The target is glycine cleavage system H protein, with the sequence: MGVVRGCEVPEDLLYNIDNNVWIRKESDGTATVGLTSYACSLAGQIVSYTPKKVGKAVKKDKSCATVESGKWVGPAKTPVSGEVVATNDAVAAKPGLINEDPYGEGWLVKIKPDDWDGETGDLKTGGDALAAFEAKMDSDGFGGC

The starting antibody Fv, numbered sequentially along each chain, is: VH: QVQLQESGPGLVAPSQSLSITCTVSGFSLTDYGVNWVRQPPGKGLEWLGMIYDNGVTGYNSALKSRLSISKDNSKSQVFLKMNSLHTDDTARYYCAREYKGAMDYWGQGTTVTVSS VL: DIVLTQSPASLSASVGETVTITCRASGNIDGFLAWYQQKQGKSPQLLVYYTDRLADGVPSRFSGSGSGTQYSLKINSLQPDDFGSYYCQHFYDGITFGGGTKLEIK

Structure prediction before any mutation:
Amino acid sequence: MGVVRGCEVPEDLLYNIDNNVWIRKESDGTATVGLTSYACSLAGQIVSYTPKKVGKAVKKDKSCATVESGKWVGPAKTPVSGEVVATNDAVAAKPGLINEDPYGEGWLVKIKPDDWDGETGDLKTGGDALAAFEAKMDSDGFGGC
Amino acid sequence: QVQLQESGPGLVAPSQSLSITCTVSGFSLTDYGVNWVRQPPGKGLEWLGMIYDNGVTGYNSALKSRLSISKDNSKSQVFLKMNSLHTDDTARYYCAREYKGAMDYWGQGTTVTVSS
Amino acid sequence: DIVLTQSPASLSASVGETVTITCRASGNIDGFLAWYQQKQGKSPQLLVYYTDRLADGVPSRFSGSGSGTQYSLKINSLQPDDFGSYYCQHFYDGITFGGGTKLEIK
Repeated sequence: MGVVRGCEVPEDLLYNIDNNVWIRKESDGTATVGLTSYACSLAGQIVSYTPKKVGKAVKKDKSCATVESGKWVGPAKTPVSGEVVATNDAVAAKPGLINEDPYGEGWLVKIKPDDWDGETGDLKTGGDALAAFEAKMDSDGFGGC
Repeated sequence: QVQLQESGPGLVAPSQSLSITCTVSGFSLTDYGVNWVRQPPGKGLEWLGMIYDNGVTGYNSALKSRLSISKDNSKSQVFLKMNSLHTDDTARYYCAREYKGAMDYWGQGTTVTVSS
Repeated sequence: DIVLTQSPASLSASVGETVTITCRASGNIDGFLAWYQQKQGKSPQLLVYYTDRLADGVPSRFSGSGSGTQYSLKINSLQPDDFGSYYCQHFYDGITFGGGTKLEIK
């Protein structure tokens, strides 16, 4: 488990640093997308979650879900293009689960990727992701989780 | 009372730099972001950029190379700097508080004229 | 960049009429859209955020609607104080204003 300024950053995930999302390819060929702990720290307590419907096509760097807190609303932008194959009923019932367990039970959507190898080359992982998040936190003026 | 007030130079020569200060009260810059918007005489609104509560910045892509936004949370001030001014940069410049992607409170604006 | 196109560019109407102003986005903005009123010589004022949420103090005769790329601001029973310019603004992928709609008294 990596940590950058108190924010957890699992080293085994792929990250889009600028959009502040993670993705994990599953053994069945689907991929799970969620917000980072850093994204959750910036957004605050999440009170609403509106994923794209199962069966919808989403494009890389476009919204796959909308999340809202008391002062903020915005898209979670998918790291890869594909079809939404699952949404998270537990998060729909309790949106705060995104804050509580962003890398586990707080996932946003599952996607069947169109071209995993072709679209993941710009994503960061491991030590490179930790360094990139620290640089982003510096640029943002962020003190820590 | 939420308030924002812009303070700028009024008249600036072409090729020089513009610096405008937005002073805020009634809220903390650690809780809310601030946008910069300009309006040329008789024309519409143009978003320039913003700084979020966490210090993240965003810029209008057409102007990004000439813009810098920063803040001092302890002084309740947000700063806009624009380099390499043209006469087309003549406008009223506003700062506005960010709330859920919108701009819920605006300053009165300050007029900047770029002329030789 | 997503471009917002407002229509009409100008509109004349009488007190008591109902008018609708439209804002078309060049790509999907998922409801991340706000509306502003600007009276002559004044700063803009927020009317609606996130498609259809009224800002504090805004009369209920204003309403927003839309989805995807198509959005509207409706003003029921126009009052003298409603004349001025109206702007849409998205915050989906950066921030851009529409070109404005000028609402004039007939």

All structures and binding outcomes here are computational predictions, and none has been measured.

## An asparagine and two aromatic rings

Does heavy-chain N54K with light-chain F32L/Y50V favor or disfavor binding? It is predicted to favor binding, and this variant replaces the starting design as the reference.

Light-chain F32 lay across target T66, G74 and P75, whereas the smaller leucine settles against target V73, a natural hydrophobic partner. Light-chain Y50 had rested on that valine, which V50 only grazes. Heavy-chain position 54 gives up its contact with target L42 and lightly brushes S41, G141 and F142, while heavy-chain K100 loses touch with target W72. The thinner set of contacts does not explain the gain, and no single change can take the credit.

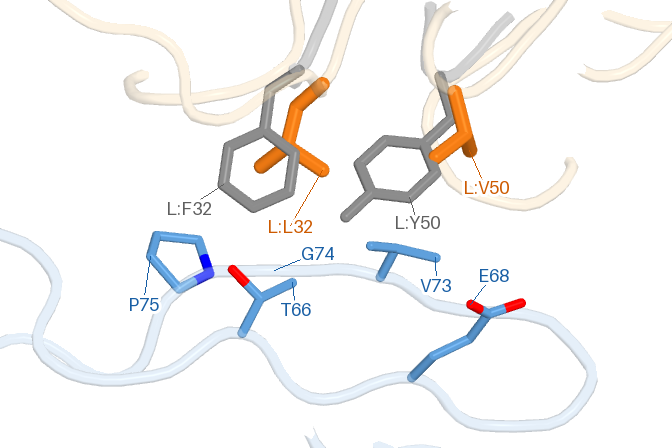
Light-chain F32L/Y50V near target T66, V73, G74 and P75, with old side chains in gray, new ones in orange and target residues in blue. Each close-up shows one of several predicted models, with close polar atoms joined by dashes; the text follows the consensus of the predictions, so the two can differ.

## Two heavy-chain glycines

Would heavy-chain G33W/G58R bind better or worse than the reference? Better, according to the prediction, so both changes are carried forward.

Neither glycine had a lasting contact with the target. Heavy-chain W33 now lays its broad ring against target K71 and W72, and heavy-chain R58 forms a salt bridge with target D140, although it also comes near the positive charge of target K136. Nearby, heavy-chain Y52 gains contact with target L42, and heavy-chain K54 hydrogen-bonds to target S41. Filling unused space with complementary side chains probably explains the gain, though their separate shares are unknown.

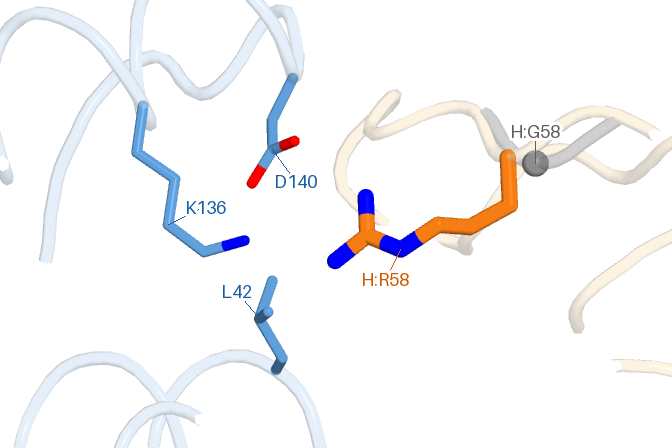
Heavy-chain G58R with target L42, K136 and D140.

## Light-chain position 91

Is light-chain F91S beneficial, detrimental or neutral? It is predicted to be beneficial, and it joins the reference.

The phenylalanine touched target V73, while the serine makes no consistent contact with the target, so the contacts offer no explanation. Perhaps removing the ring lets the neighboring loops settle more comfortably.

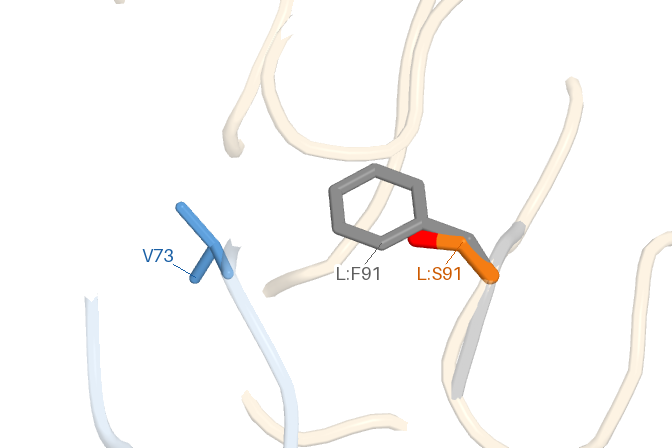
Light-chain F91S beside target V73.

## A pair in CDR-L1

What does light-chain D30V/L32M do for binding? It disfavors binding in the model, so the reference stays as it is.

Light-chain D30 made a salt bridge with target K52 and a hydrogen bond with target S63. A valine side chain can make neither, and it only skims that surface. The methionine keeps the leucine's contacts with target V73 and G74 and extends to T66 and P75. The lost polar bonds are the likelier cost, though this variant alone cannot separate the changes.

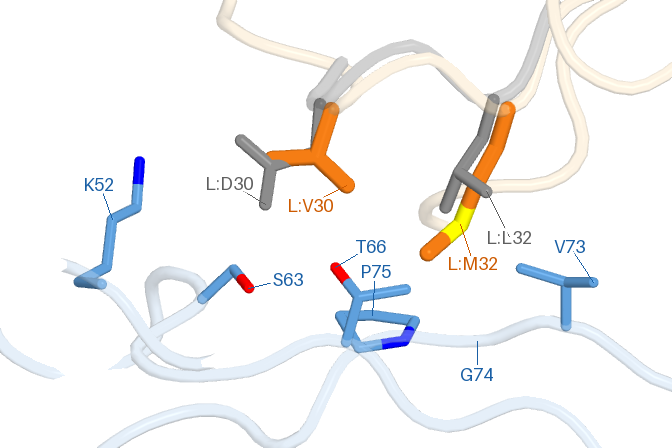
Light-chain D30V/L32M among target K52, S63, T66, V73, G74 and P75.

## Revisiting two starting residues

How would heavy-chain W33G with light-chain L32F compare with the reference? It is expected to bind worse, and neither reversion is kept.

Without the tryptophan, heavy-chain position 33 no longer reaches target K71 and W72, and heavy-chain Y52 loses target L42. There are gains too: light-chain F32 covers target T66 and P75 as well as V73 and G74, heavy-chain K100 returns to target W72, and light-chain Y92 adds a backbone hydrogen bond with target K77. These apparently fail to make up for the missing tryptophan, although the phenylalanine may carry a cost of its own.

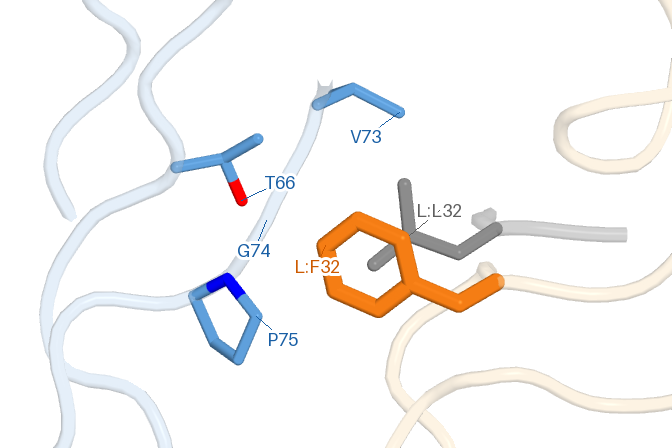
Light-chain L32F with target T66, V73, G74 and P75.

## The lysine in CDR-H3

Is heavy-chain K100G a help, a hindrance or neither? The prediction makes it a hindrance, and the lysine stays.

Heavy-chain K100 lies along target E68 and G70, forming a salt bridge with E68 and a hydrogen bond to the backbone of target S69. Glycine preserves only the backbone-to-backbone hydrogen bond with target K71. Since this is a single change, it suggests that the long, positively charged side chain matters beyond the backbone pairing.

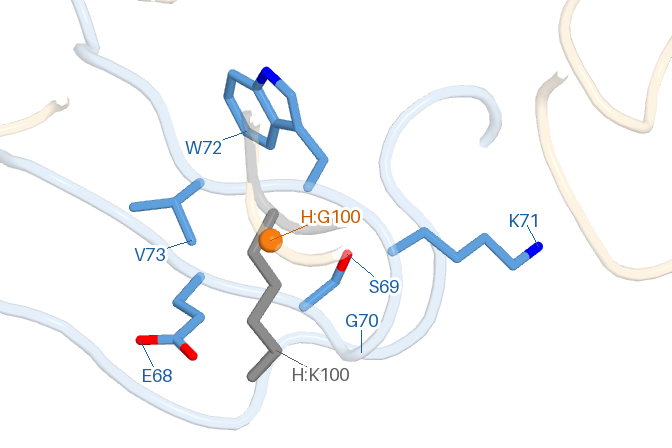
Heavy-chain K100G beside the target stretch from E68 to V73.

## Heavy-chain position 98

Does heavy-chain E98D work for or against binding? It is predicted to work in favor, and the variant becomes the reference.

Both glutamate and aspartate make only glancing contact with target K71, so the contacts do not account for the gain. The shorter side chain keeps the negative charge and may simply fit better at the base of CDR-H3.

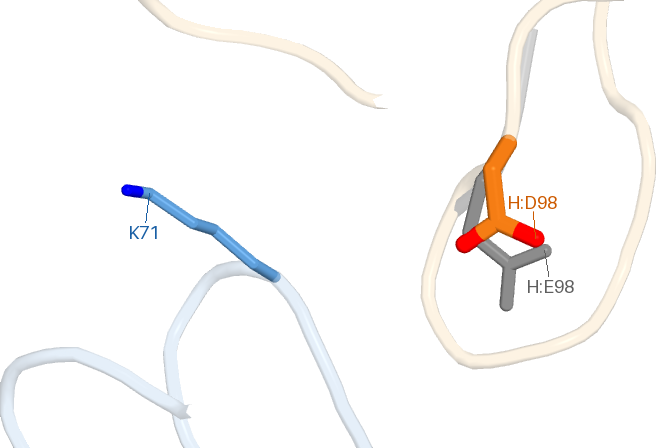
Heavy-chain E98D near target K71.

## A leucine and a tyrosine in the light chain

Would light-chain L32S/Y92R bind more or less strongly than the reference? Far less strongly, the model suggests, and both changes are dropped.

The serine retains just a trace of the leucine's contact with target V73 and G74. Light-chain Y92 had rested against target S63, P75 and K77 and hydrogen-bonded to the S63 backbone. Arginine still reaches P75 and K77, but loses S63 and puts a positive charge beside that lysine. Light-chain D30 also loses its hydrogen bond to target S63. Poorer hydrophobic packing and charge repulsion could both contribute.

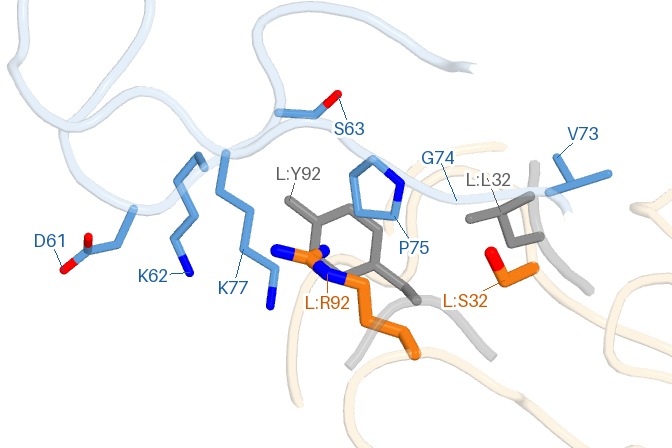
Light-chain L32S/Y92R with target K62, S63, V73, P75 and K77.

## Changes across three loops

Does heavy-chain W33F/V56S with light-chain D30E count as beneficial, detrimental or neutral? Its computed effect is detrimental, so the reference is unchanged.

Heavy-chain F33 still meets target K71 and W72, and light-chain E30 keeps the salt bridge with target K52, though it now touches target S63 without a hydrogen bond. Heavy-chain V56 was nestled among target L42, D140 and F142, but serine keeps only F142 and hydrogen-bonds to target Y38. Heavy-chain K54 gains contact with target F142, and heavy-chain T57 bonds to the target D140 backbone. A polar residue may suit this largely hydrophobic spot less well than valine, but any of the three changes could be responsible.

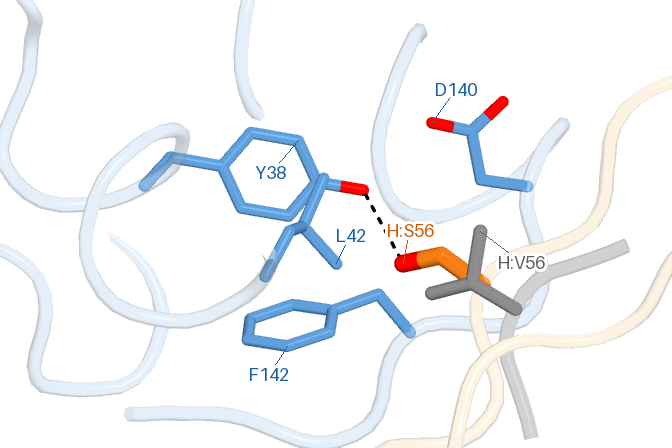
Heavy-chain V56S among target Y38, L42, D140 and F142.

## An arginine on each chain

Is binding favored or disfavored by heavy-chain R58N with light-chain R53Q? It is strongly disfavored in the prediction, and both arginines remain.

Heavy-chain R58 paired with target D140, and light-chain R53 with target E68. Their shorter, neutral replacements have no stable contact with the target, and heavy-chain K100 also slips off target G70. Removing the positive charge near target K136 does not appear to compensate. At least one of these salt bridges probably matters a good deal.

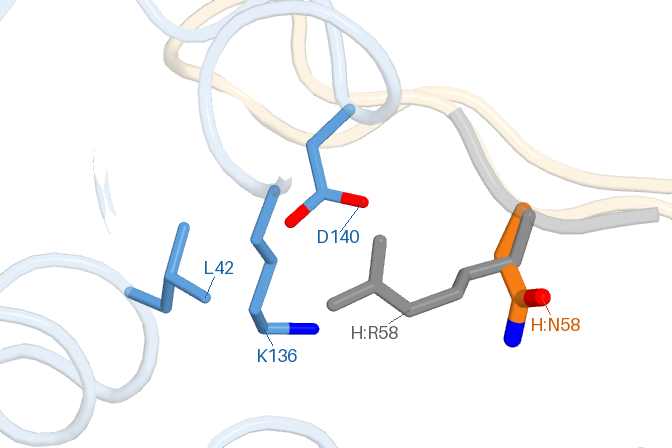
Heavy-chain R58N near target L42, K136 and D140.

## Light-chain position 32 alone

Would light-chain L32M by itself bind better or worse than the reference? Neither: predicted binding is about the same, and the leucine is retained.

Methionine again adds target T66 and P75 to the contacts with V73 and G74, but the wider reach brings no clear benefit. This points to D30V as the likely cause of the loss in light-chain D30V/L32M.

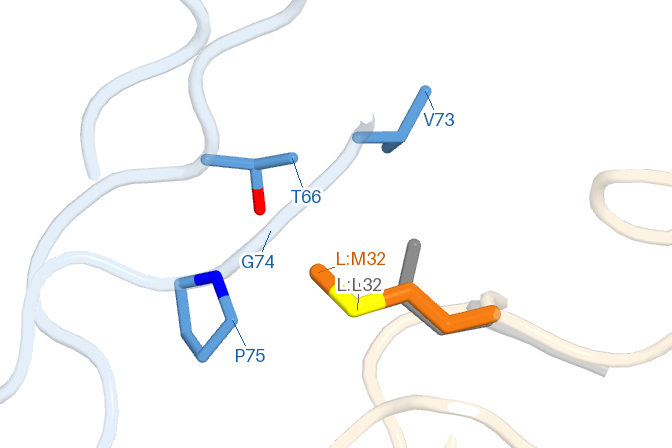
Light-chain L32M against target T66, V73, G74 and P75.

## Three charged positions

Is heavy-chain K54F/R58G with light-chain D30V helpful, harmful or neutral? It is predicted to be very harmful, and none of it is carried forward.

Heavy-chain K54 hydrogen-bonded to target S41, including its backbone, whereas phenylalanine merely brushes S41 and L42. Heavy-chain G58 cannot bridge to target D140, and light-chain V30 again forfeits the bonds to target K52 and S63. Heavy-chain Y52 also leaves target L42, and light-chain Y92 no longer lies against target S63. Losing polar anchors on both chains at once plausibly explains the size of the drop.

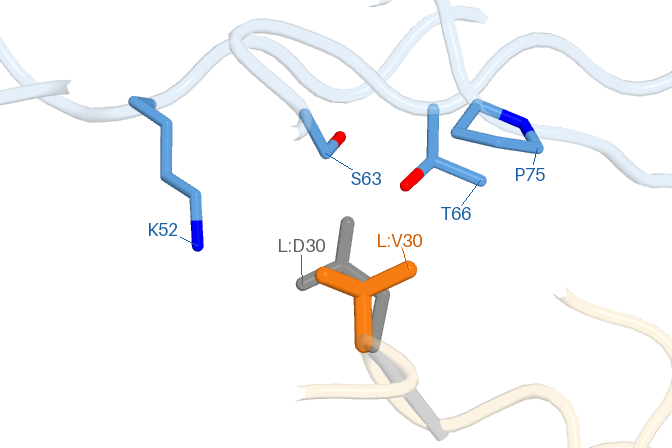
Light-chain D30V with target K52, S63, T66 and P75.

## Heavy-chain positions 31 and 54

Does heavy-chain D31E/K54Q favor or disfavor binding? It does neither in the model, so the reference stands.

Either acid at heavy-chain position 31 only grazes target K71. Heavy-chain Q54 keeps the hydrogen bond to the target S41 backbone, loses the other bond to that serine and gains contact with target L42. Unless the changes offset each other, a hydrogen-bond donor seems to be enough here, with or without a charge.

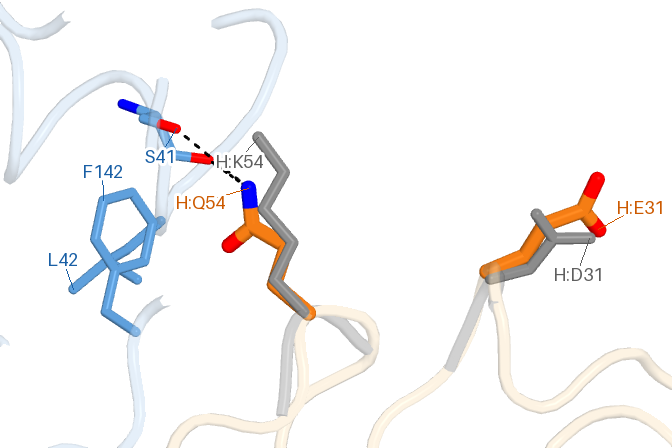
Heavy-chain D31E/K54Q, with target S41, L42 and F142.

## Shifting polarity on both chains

Would heavy-chain D98M with light-chain L32D/Y92F bind better or worse than the reference? It is expected to bind far worse, and it is set aside.

Heavy-chain M98 remains at the fringe of target K71. Light-chain D32 loses target G74 and places a charge against hydrophobic target V73. Light-chain F92 touches target S63, G74 and P75, but loses K77 and the hydrogen bond to the S63 backbone. Heavy-chain D31, K100 and G101 gain backbone hydrogen bonds around target G70 and K71, while K100 loses target V73. The misplaced charge and missing hydroxyl are plausible causes, though the methionine may also disturb its loop.

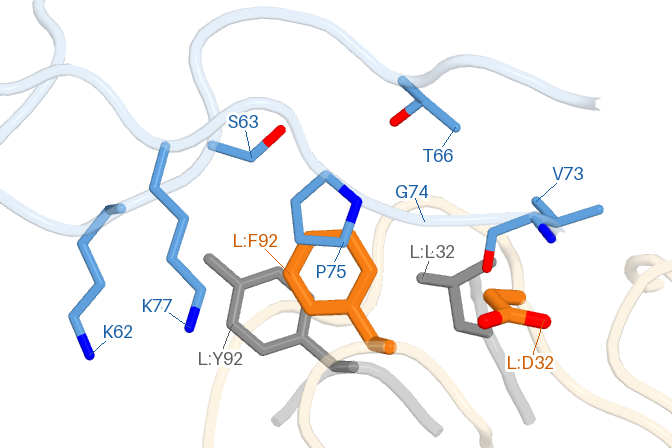
Light-chain L32D/Y92F with target S63, V73, G74, P75 and K77.

## The glycine in CDR-H2

Is heavy-chain G55I beneficial, detrimental or neutral? It is strongly detrimental to predicted binding, so the glycine is kept.

The glycine sat lightly against target D140 and G141, and isoleucine presses more firmly on G141. That contact alone does not explain the loss. Glycine can adopt backbone angles that a branched residue cannot, so isoleucine may strain the turn or crowd the target loop.

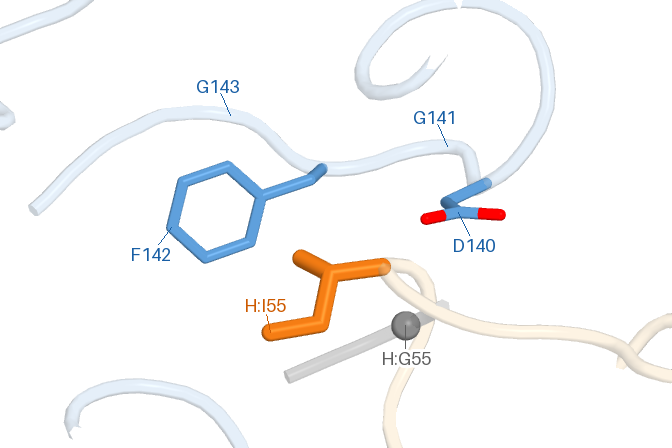
Heavy-chain G55I beside target D140, G141, F142 and G143.

## Heavy-chain position 53

How does heavy-chain D53Y affect binding? It is predicted to disfavor binding strongly, and the aspartate stays.

Heavy-chain D53 formed a salt bridge with target K71. Tyrosine instead hydrogen-bonds to the backbone of target S41 and G44. Heavy-chain Y32 and Y99 move against target K71, while heavy-chain K100 bonds to the target S69 backbone but loses G70 and V73. The new contacts seem a poor trade for the charge pair, and the bulky ring may also shift the neighboring loops.

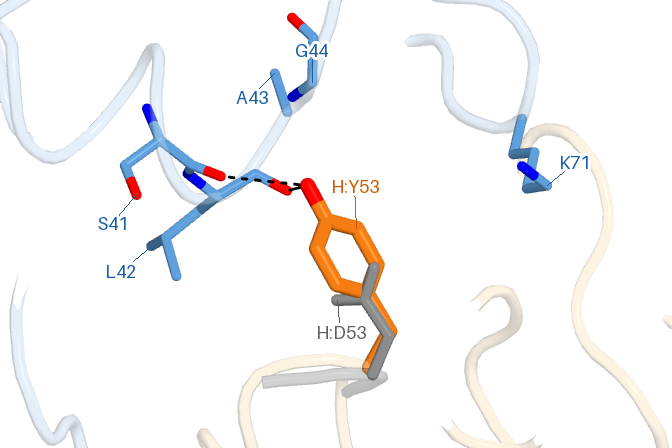
Heavy-chain D53Y with target S41, L42, G44 and K71.

## What the target wants from a binder

The best design carries heavy-chain G33W/N54K/G58R/E98D and light-chain F32L/Y50V/F91S. It is predicted to bind far better than the starting design, with a confidently modelled interface, and its sequence is: VH: QVQLQESGPGLVAPSQSLSITCTVSGFSLTDYWVNWVRQPPGKGLEWLGMIYDKGVTRYNSALKSRLSISKDNSKSQVFLKMNSLHTDDTARYYCARDYKGAMDYWGQGTTVTVSS VL: DIVLTQSPASLSASVGETVTITCRASGNIDGLLAWYQQKQGKSPQLLVYVTDRLADGVPSRFSGSGSGTQYSLKINSLQPDDFGSYYCQHSYDGITFGGGTKLEIK

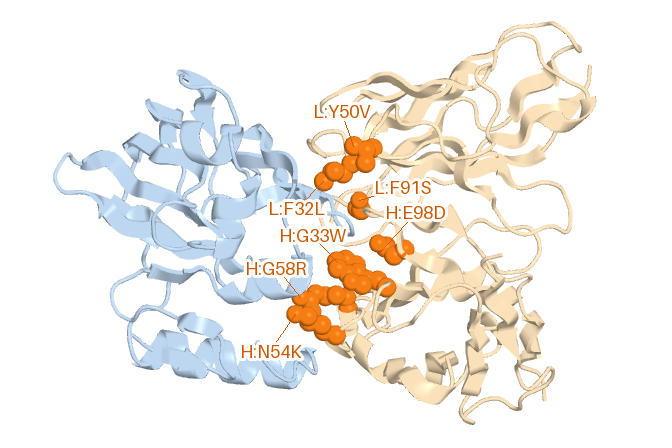
The whole final complex, with the target in pale blue, the binder in pale orange and the side chains that differ from the start as orange spheres.

Above all, the predictions favor matching the target's exposed charges. Single changes support a lysine at heavy-chain 100 for target E68 and an aspartate at heavy-chain 53 for target K71. Combined changes support an aspartate at light-chain 30 for target K52, and arginines at heavy-chain 58 and light-chain 53 for target D140 and E68. Light-chain D93 also pairs with target K77, though it was never varied.

Between those charges, the models favor a large aromatic at heavy-chain 33 against target K71 and W72, and leucine or methionine at light-chain 32 against target V73. The best design also keeps hydrophobic heavy-chain Y52 and V56 around target L42, a hydrogen-bond donor at heavy-chain 54 for target S41, and a tyrosine at light-chain 92 for the target S63 backbone. Smaller residues are preferred at three positions: glycine at heavy-chain 55, aspartate at heavy-chain 98 and serine at light-chain 91.

The predictions argue against giving up salt bridges or adding bulk at heavy-chain 53 and 55. Less certainly, since these changes came in combinations, they discourage polar residues at light-chain 32 and a positive charge at light-chain 92. Extra contact alone is no guarantee of better predicted binding on this target.